The target is segregation and condensation protein B from Bacillota.

Target sequence: MNKNRMKSIIESILFAWGEPIRISEISKILNIKPSTAKSVLVEMAEEYEAENRGIVLKKANEMYQLKTKNENFPFINQLFKPNTRNSLSHSALEALSIIAYKQPVTKIEIDQIRGVKSDYILKSLVDKKLIAIKGKLDKPGKPSLYGTTDHFLAHFGLESIDNLPALSFEENMDNMEKIINESE

Starting minibinder: RREIYERQVREYSGQIERVERRIQEIERKAPISPSERAERQAIQLLAALYQLLEKRAQAREELR

Co-folded model of the target and the binder:
Amino acid sequence: MNKNRMKSIIESILFAWGEPIRISEISKILNIKPSTAKSVLVEMAEEYEAENRGIVLKKANEMYQLKTKNENFPFINQLFKPNTRNSLSHSALEALSIIAYKQPVTKIEIDQIRGVKSDYILKSLVDKKLIAIKGKLDKPGKPSLYGTTDHFLAHFGLESIDNLPALSFEENMDNMEKIINESE
Amino acid sequence: RREIYERQVREYSGQIERVERRIQEIERKAPISPSERAERQAIQLLAALYQLLEKRAQAREELR
Repeated sequence: MNKNRMKSIIESILFAWGEPIRISEISKILNIKPSTAKSVLVEMAEEYEAENRGIVLKKANEMYQLKTKNENFPFINQLFKPNTRNSLSHSALEALSIIAYKQPVTKIEIDQIRGVKSDYILKSLVDKKLIAIKGKLDKPGKPSLYGTTDHFLAHFGLESIDNLPALSFEENMDNMEKIINESE
Repeated sequence: RREIYERQVREYSGQIERVERRIQEIERKAPISPSERAERQAIQLLAALYQLLEKRAQAREELR
């Protein structure tokens, strides 16, 4: 199977699926090596960018997804009224922020920072695939250790967990104030 | 001394609410996919949210 044919098939899969999909799944479907699938995906992402098209191929660790080009969003937005129900609750955002920066982390540690119990919200975040149990702590009760997932990366547009903003209180508060005071 | 920490908890809680509301606003305006700008803003706000939660937790510990 030549490379142009692989690109054609992969583009159709990405378009039809509409969500992030793993390199390993793509390689199984095409019956090609994961390294070959990765090489083709990297090349496709570069081609979308170079051709100044309306679609981009976004990566989150080993997952790929087609998305509309960000600069065209104001035009696309005119087509749709805000009606999404996929926004995370305040409790979910709190738990998620703690897990992102403290992972691997236990429920008790999350509760201590939040000041409230997180049982329900942790179950909800697991169901949404934004976090997962990564292991258990060797203590009485064997408490679960939570961490973020590849879906978390895709949700926030990160290529890897290493792209989380550094923790600098003054810089982060300055950035926060700029963002809050901006339109959009 | 106790008054200082109580004020800090109130102030951090207010800032936490502002950040959470802004993140939700950013997420609601992305009907198909968010812009790279919106994604960068959301993750920067998430960093701020974590640090505010830690500061509030530290202030609450001083009140115990």

Every structure and outcome here comes from computation, not from an assay.

## Mutant 1

Can you tell me if the binder swaps L49V+Q51L compromise binding?

Prediction: No, binding is intact. In the binder's second helix, position 49 stays against target S97 and trades L93 for E94. L51 gives up glutamine's hydrogen bond to target N172 but adds M173 to its packing, which may compensate. Without a gain, the starting design remains the parent sequence, the best so far.

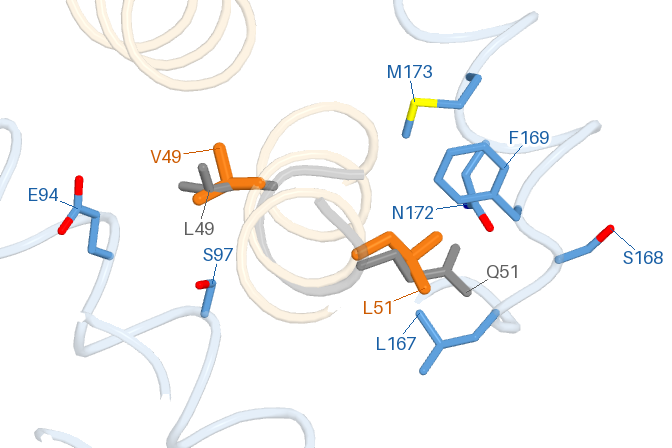
L49V and Q51L near target S97, F169 and N172, with old side chains gray, new ones orange and target residues blue. In every panel, a dashed line is a polar contact in that particular model; the text counts only contacts that most of the models share.

## Mutant 2

Before I order E39S+A47R, does it hurt binding?

Prediction: No, it's essentially neutral. S39 exchanges a salt bridge with target K67 for a hydrogen bond to the F156 backbone. R47 keeps alanine's contacts with target Y101 and P165, and also reaches L167 and the A166 backbone. There seems to be room for a long side chain here, but the parent sequence stands.

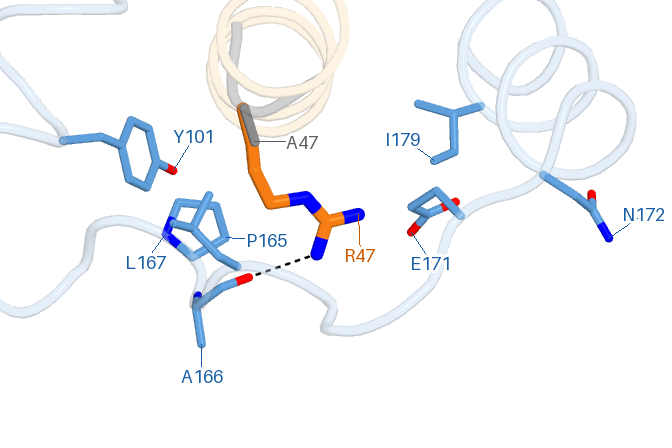
A47R among target Y101, P165, A166 and L167.

## Mutant 3

In which direction does E20A+A42V shift affinity?

Prediction: Downward; affinity likely drops sharply. E20, in the first helix, hydrogen-bonds to target H90, while A42 sits against target F156. Alanine cannot make that bond, and valine may crowd the aromatic ring. The binder docks differently, with A20 on target F169 and V42 on Y101. Either swap could be responsible.

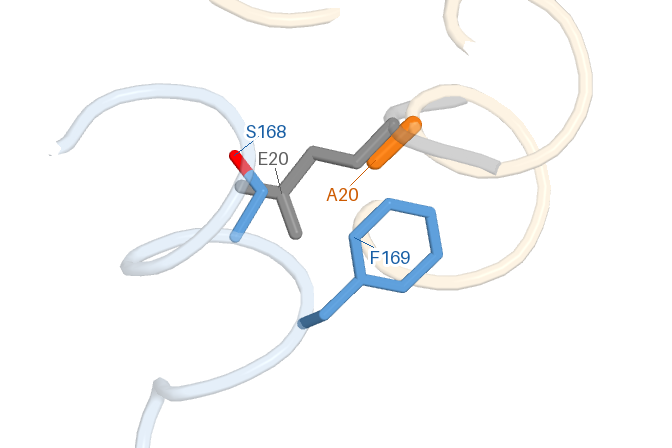
E20A near target S168 and F169, with the old binder laid onto the new pose.

## Mutant 4

Does E17K+E27D compromise binding?

Prediction: Yes, binding is badly compromised. Binder E17 only grazes target H90, but E27 rests on S87 and hydrogen-bonds to H155 and the L88 backbone. The pose changes, and neither new residue holds a steady contact. Aspartate may be too short for those bonds, though the charge reversal at 17 could also matter.

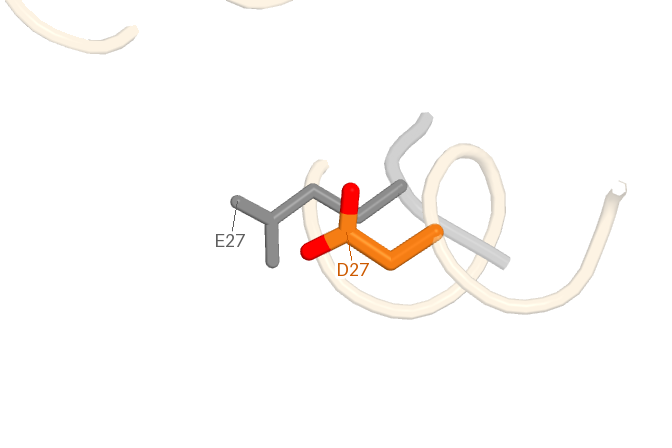
E27D, with the old binder laid onto the new pose and no target residue close enough to draw.

## Mutant 5

If Q41T+Y50H goes on the order sheet, should we expect binding to suffer?

Prediction: No, it's about the same. T41 still touches target I179 but loses the hydrogen bond to E182. H50 keeps tyrosine's contacts with target S97, Y101, K102 and L167, dropping I98 and bonding to the S97 backbone. A smaller ring apparently serves here. The parent sequence stays.

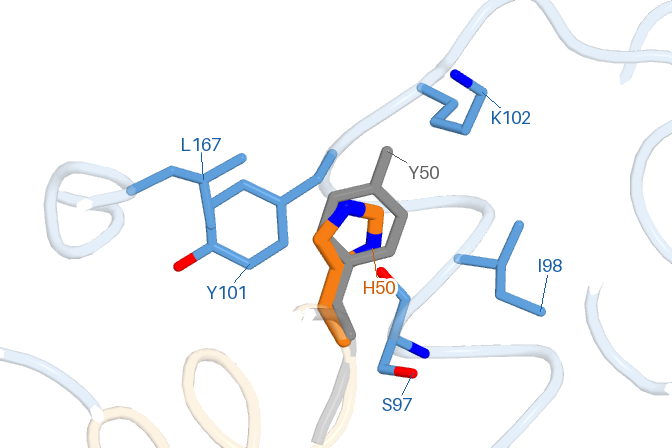
Y50H among target S97, I98, Y101, K102 and L167.

## Mutant 6

Which way does E36W+A57S move affinity?

Prediction: Neither way; affinity is likely unchanged. Early in the second helix, W36 stays against target N70 but loses glutamate's backbone bond to it and the salt bridge with K58. S57 remains on target I113 and adds a hydrogen bond to the Q112 backbone. The bridge seems dispensable, or its loss is offset. Neither swap is kept.

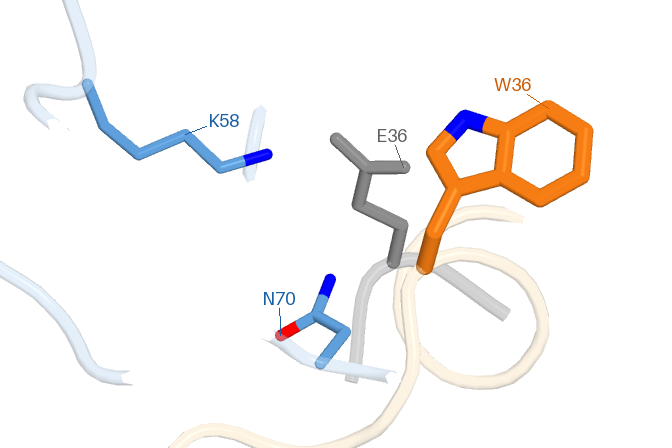
E36W beside target K58 and N70.

## Mutant 7

Can you tell me whether E36L+E54L weakens binding?

Prediction: Yes, severely. Binder E36 and E54 pair with target K58 and K102, and leucine can make neither salt bridge. No reliable pose emerges, so there are no new contacts to read. Both bridges also vanish in mutant 6 with little effect, so their loss alone doesn't explain this result.

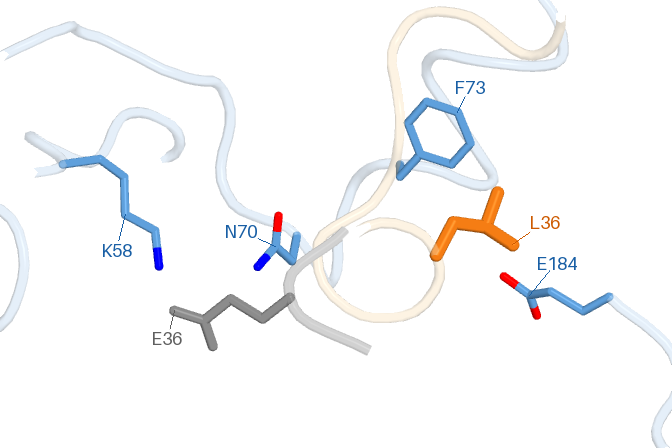
E36L laid onto the earlier pose, near target K58, N70 and F73.

## Mutant 8

Before I order S33T+L46E, will it hurt binding?

Prediction: Yes, binding suffers greatly. Binder L46 nestles against target S97, F152 and F156, a largely nonpolar site where burying a charge should be costly. The binder settles differently, with E46 on target P165, and loop position 33 loses touch with K67. L46E is the likelier cause, though it isn't tested alone.

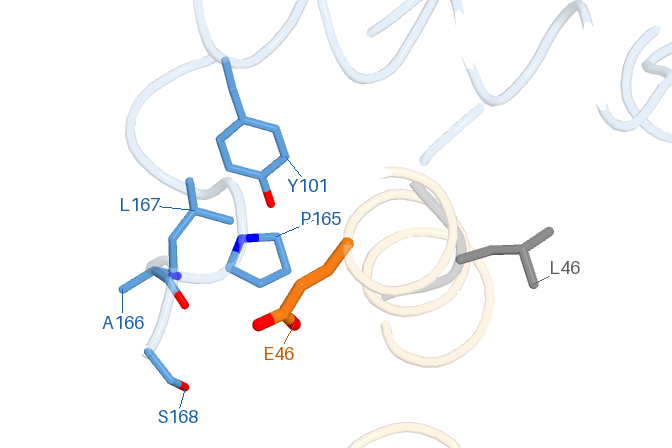
L46E near target Y101, P165 and L167, with the old binder laid onto the new pose.

## Mutant 9

What direction do you predict for affinity with R21Y+L49Y?

Prediction: Downward, and by a lot. Binder R21 only brushes target H90, and Y21 finds no steady partner. Y49 keeps target L93 and S97 and adds E94, but the pose shifts and binder R18 loses its salt bridge with target E177. Since valine is tolerated at 49, tyrosine may be too bulky, though R21Y could contribute.

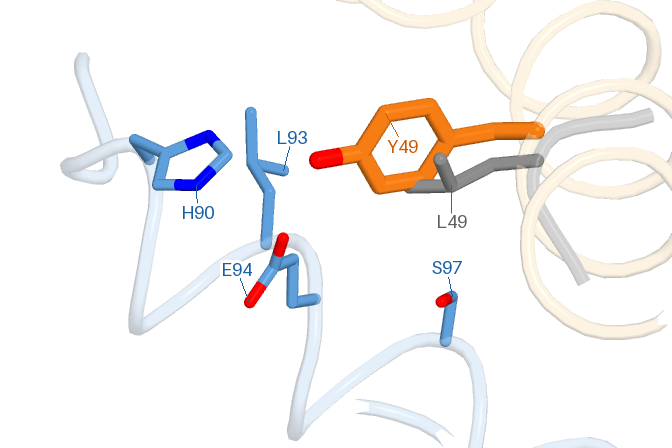
L49Y beside target H90, L93, E94 and S97.

## Mutant 10

Is binding compromised by I16K+E36W?

Prediction: Yes, heavily. The complex has no trustworthy pose. W36 again removes the bridge to target K58, but mutant 6 tolerates that swap, so suspicion falls on I16K or the combination. Binder I16 scarcely touches target E94, so contacts explain little. Perhaps isoleucine helps hold the binder's own helices together.

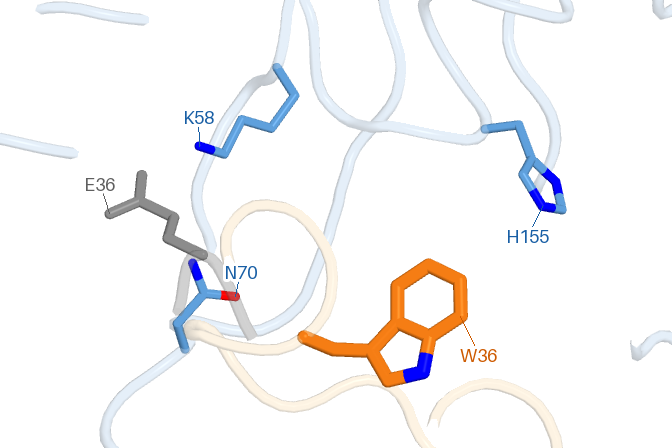
E36W laid onto the earlier pose, near target K58, N70 and H155.

## Mutant 11

Before E39Q+K55R goes on the order sheet, does it hurt binding?

Prediction: No, it actually helps. Q39 gives up the salt bridge with target K67, stays against F156 and G157, and hydrogen-bonds to the backbone of A154 and H155. Unlike a carboxylate, its amide can donate to backbone carbonyls. R55 lies on target F169, as lysine does. The new bonds are a plausible cause, but neither swap is isolated. This mutant becomes the parent sequence.

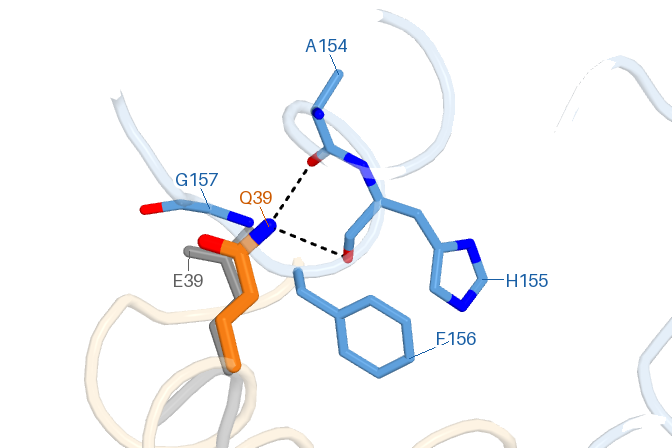
E39Q beside target A154, H155, F156 and G157, with the old binder laid onto the new pose.

## Mutant 12

In which direction does S35R+A48V shift affinity?

Prediction: Downward; affinity likely drops. In the current parent sequence, loop residue S35 has no steady partner, and R35 merely skims target A154. V48 touches target N172 and M176, as alanine does, but binder Q51 stops packing against N172 and L52 loses M173. The branched side chain may wedge the helices apart. The parent sequence stands.

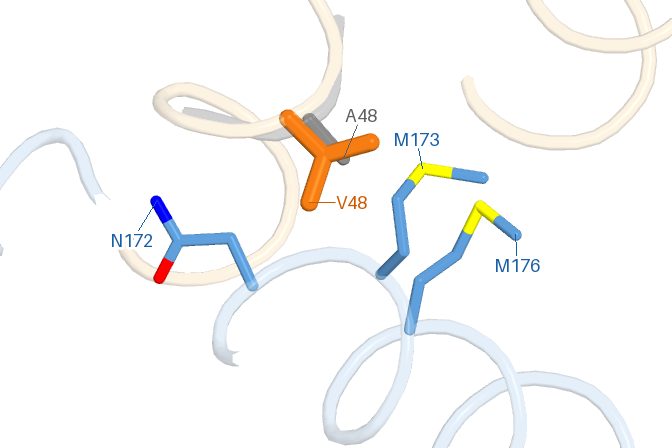
A48V against target N172, M173 and M176.

## Mutant 13

Can you tell me if L45K+E54A compromises binding?

Prediction: No, binding is intact. K45 trades leucine's packing on target M176 and I179 for contact with I180 and hydrogen bonds to the backbone of I179 and E182. Lysine's reach may let it satisfy its charge there. A54 nearly loses contact with target I113, so glutamate seems inessential at 54. Neither swap is carried forward.

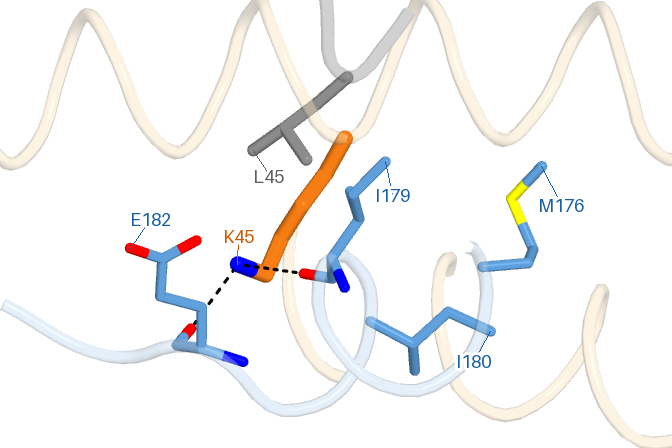
L45K near target M176, I179, I180 and E182.

## Mutant 14

If I order P31G+I32P, should we expect binding to suffer?

Prediction: No, binding improves. In the loop between the binder's helices, P31 rests on target I76 and F80, while I32 has no steady contact. After the swaps, G31 just grazes target F73 and P32 packs against it. Binder R22 also gains packing on target I179 and S183. Flexible glycine beside rigid proline may present the loop better. Both swaps enter the parent sequence.

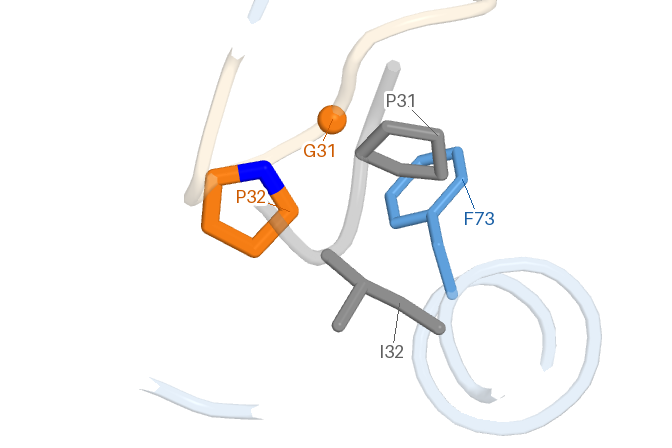
P31G and I32P near target F73, with the old binder laid onto the new pose.

## Mutant 15

Which way does affinity move with E20W+I23V?

Prediction: Downward; affinity likely falls steeply. The pose shifts, taking W20 from target H90 to P165, while the shorter V23 loses L93. Binder Q24 also loses its hydrogen bonds to target H90 and the L88 backbone. These first-helix contacts may depend on one another.

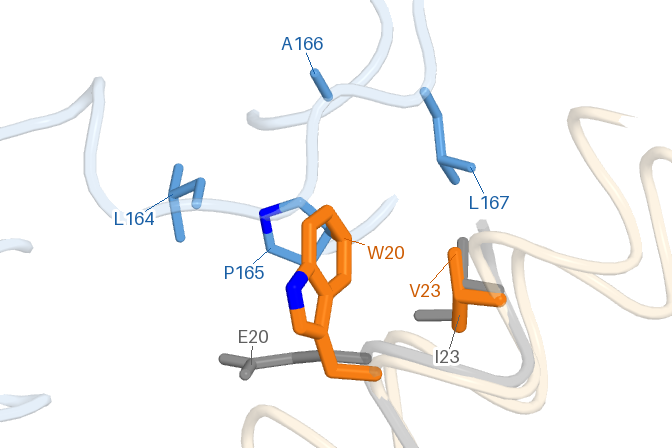
E20W and I23V near target L164, P165 and L167, with the old binder laid onto the new pose.

## Mutant 16

Does E20I+A48H compromise binding?

Prediction: Yes, binding is far weaker. The binder docks differently, with I20 on target P165 and H48 away from N172 and M176. Isoleucine cannot replace the hydrogen bond to target H90, and histidine may overfill a site where even valine accompanies a predicted loss.

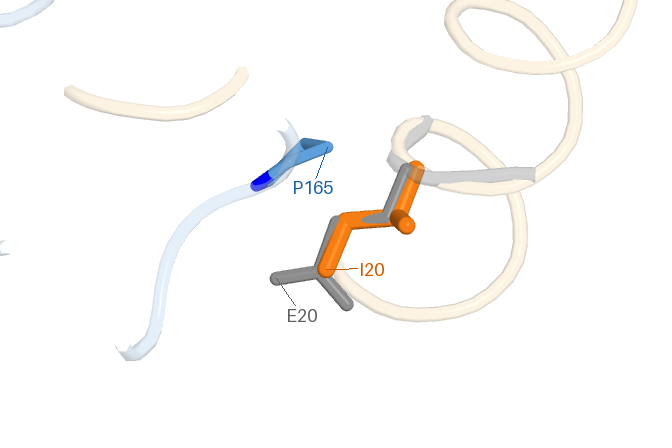
E20I beside target P165, with the old binder laid onto the new pose.

## Mutant 17

Before I order E20S+R21Y, does it hurt binding?

Prediction: Yes, binding suffers badly. The pose changes, and neither residue keeps a steady contact. Serine is polar but perhaps too short to reach target H90. Every mutant replacing binder E20 fares much worse, despite removing a like charge near target E94. Each carries a second swap, however, and R21Y also appears in mutant 9.

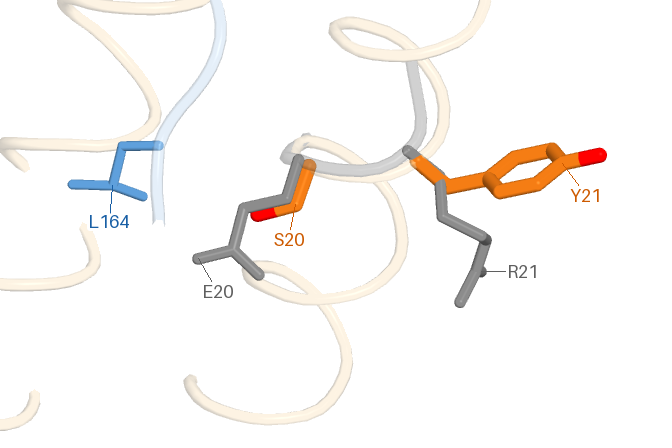
E20S and R21Y near target L164, with the old binder laid onto the new pose.

## What the target wants

The best design is mutant 14, carrying P31G+I32P+E39Q+K55R. It has a confidently modelled interface and is predicted to bind far better than the start.

Final sequence: RREIYERQVREYSGQIERVERRIQEIERKAGPSPSERAQRQAIQLLAALYQLLERRAQAREELR

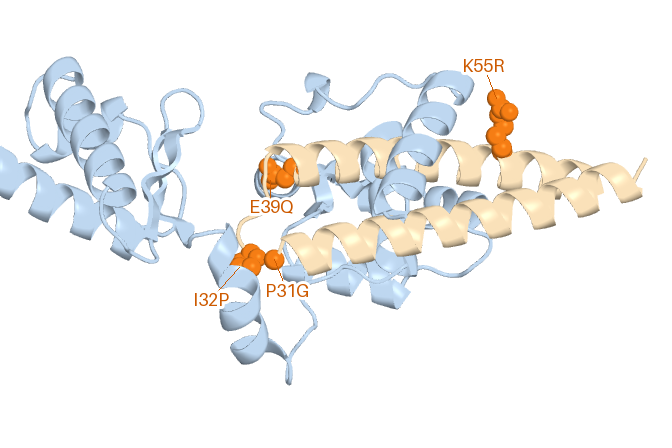
The final complex, with the target pale blue, the binder pale orange and the changed side chains as orange spheres.

The predictions favor a largely nonpolar face on the binder's second helix. I43 and L46 cover target F156 and its neighbors, L49 and L53 meet the helix running from L93 to I98, and a ring at 50 lies by Y101. Alanine is favored at 42 and 48, and leucine or valine at 49. Positions 41, 45, 47, 51 and 57 appear more forgiving.

On the first helix, they favor keeping E20 and Q24 for target H90, E27 for H155, and I23 for L93. The predicted gains come with Q39 bonding to the target backbone alongside R55 on F169, and with a G31–P32 loop at target F73.

They argue against replacing binder E20, shortening E27, putting charge at 16 or 46, adding bulk at 42, 48 or 49, and pairing leucines at 36 and 54. Because every mutant carries two swaps, each single-position preference remains an inference.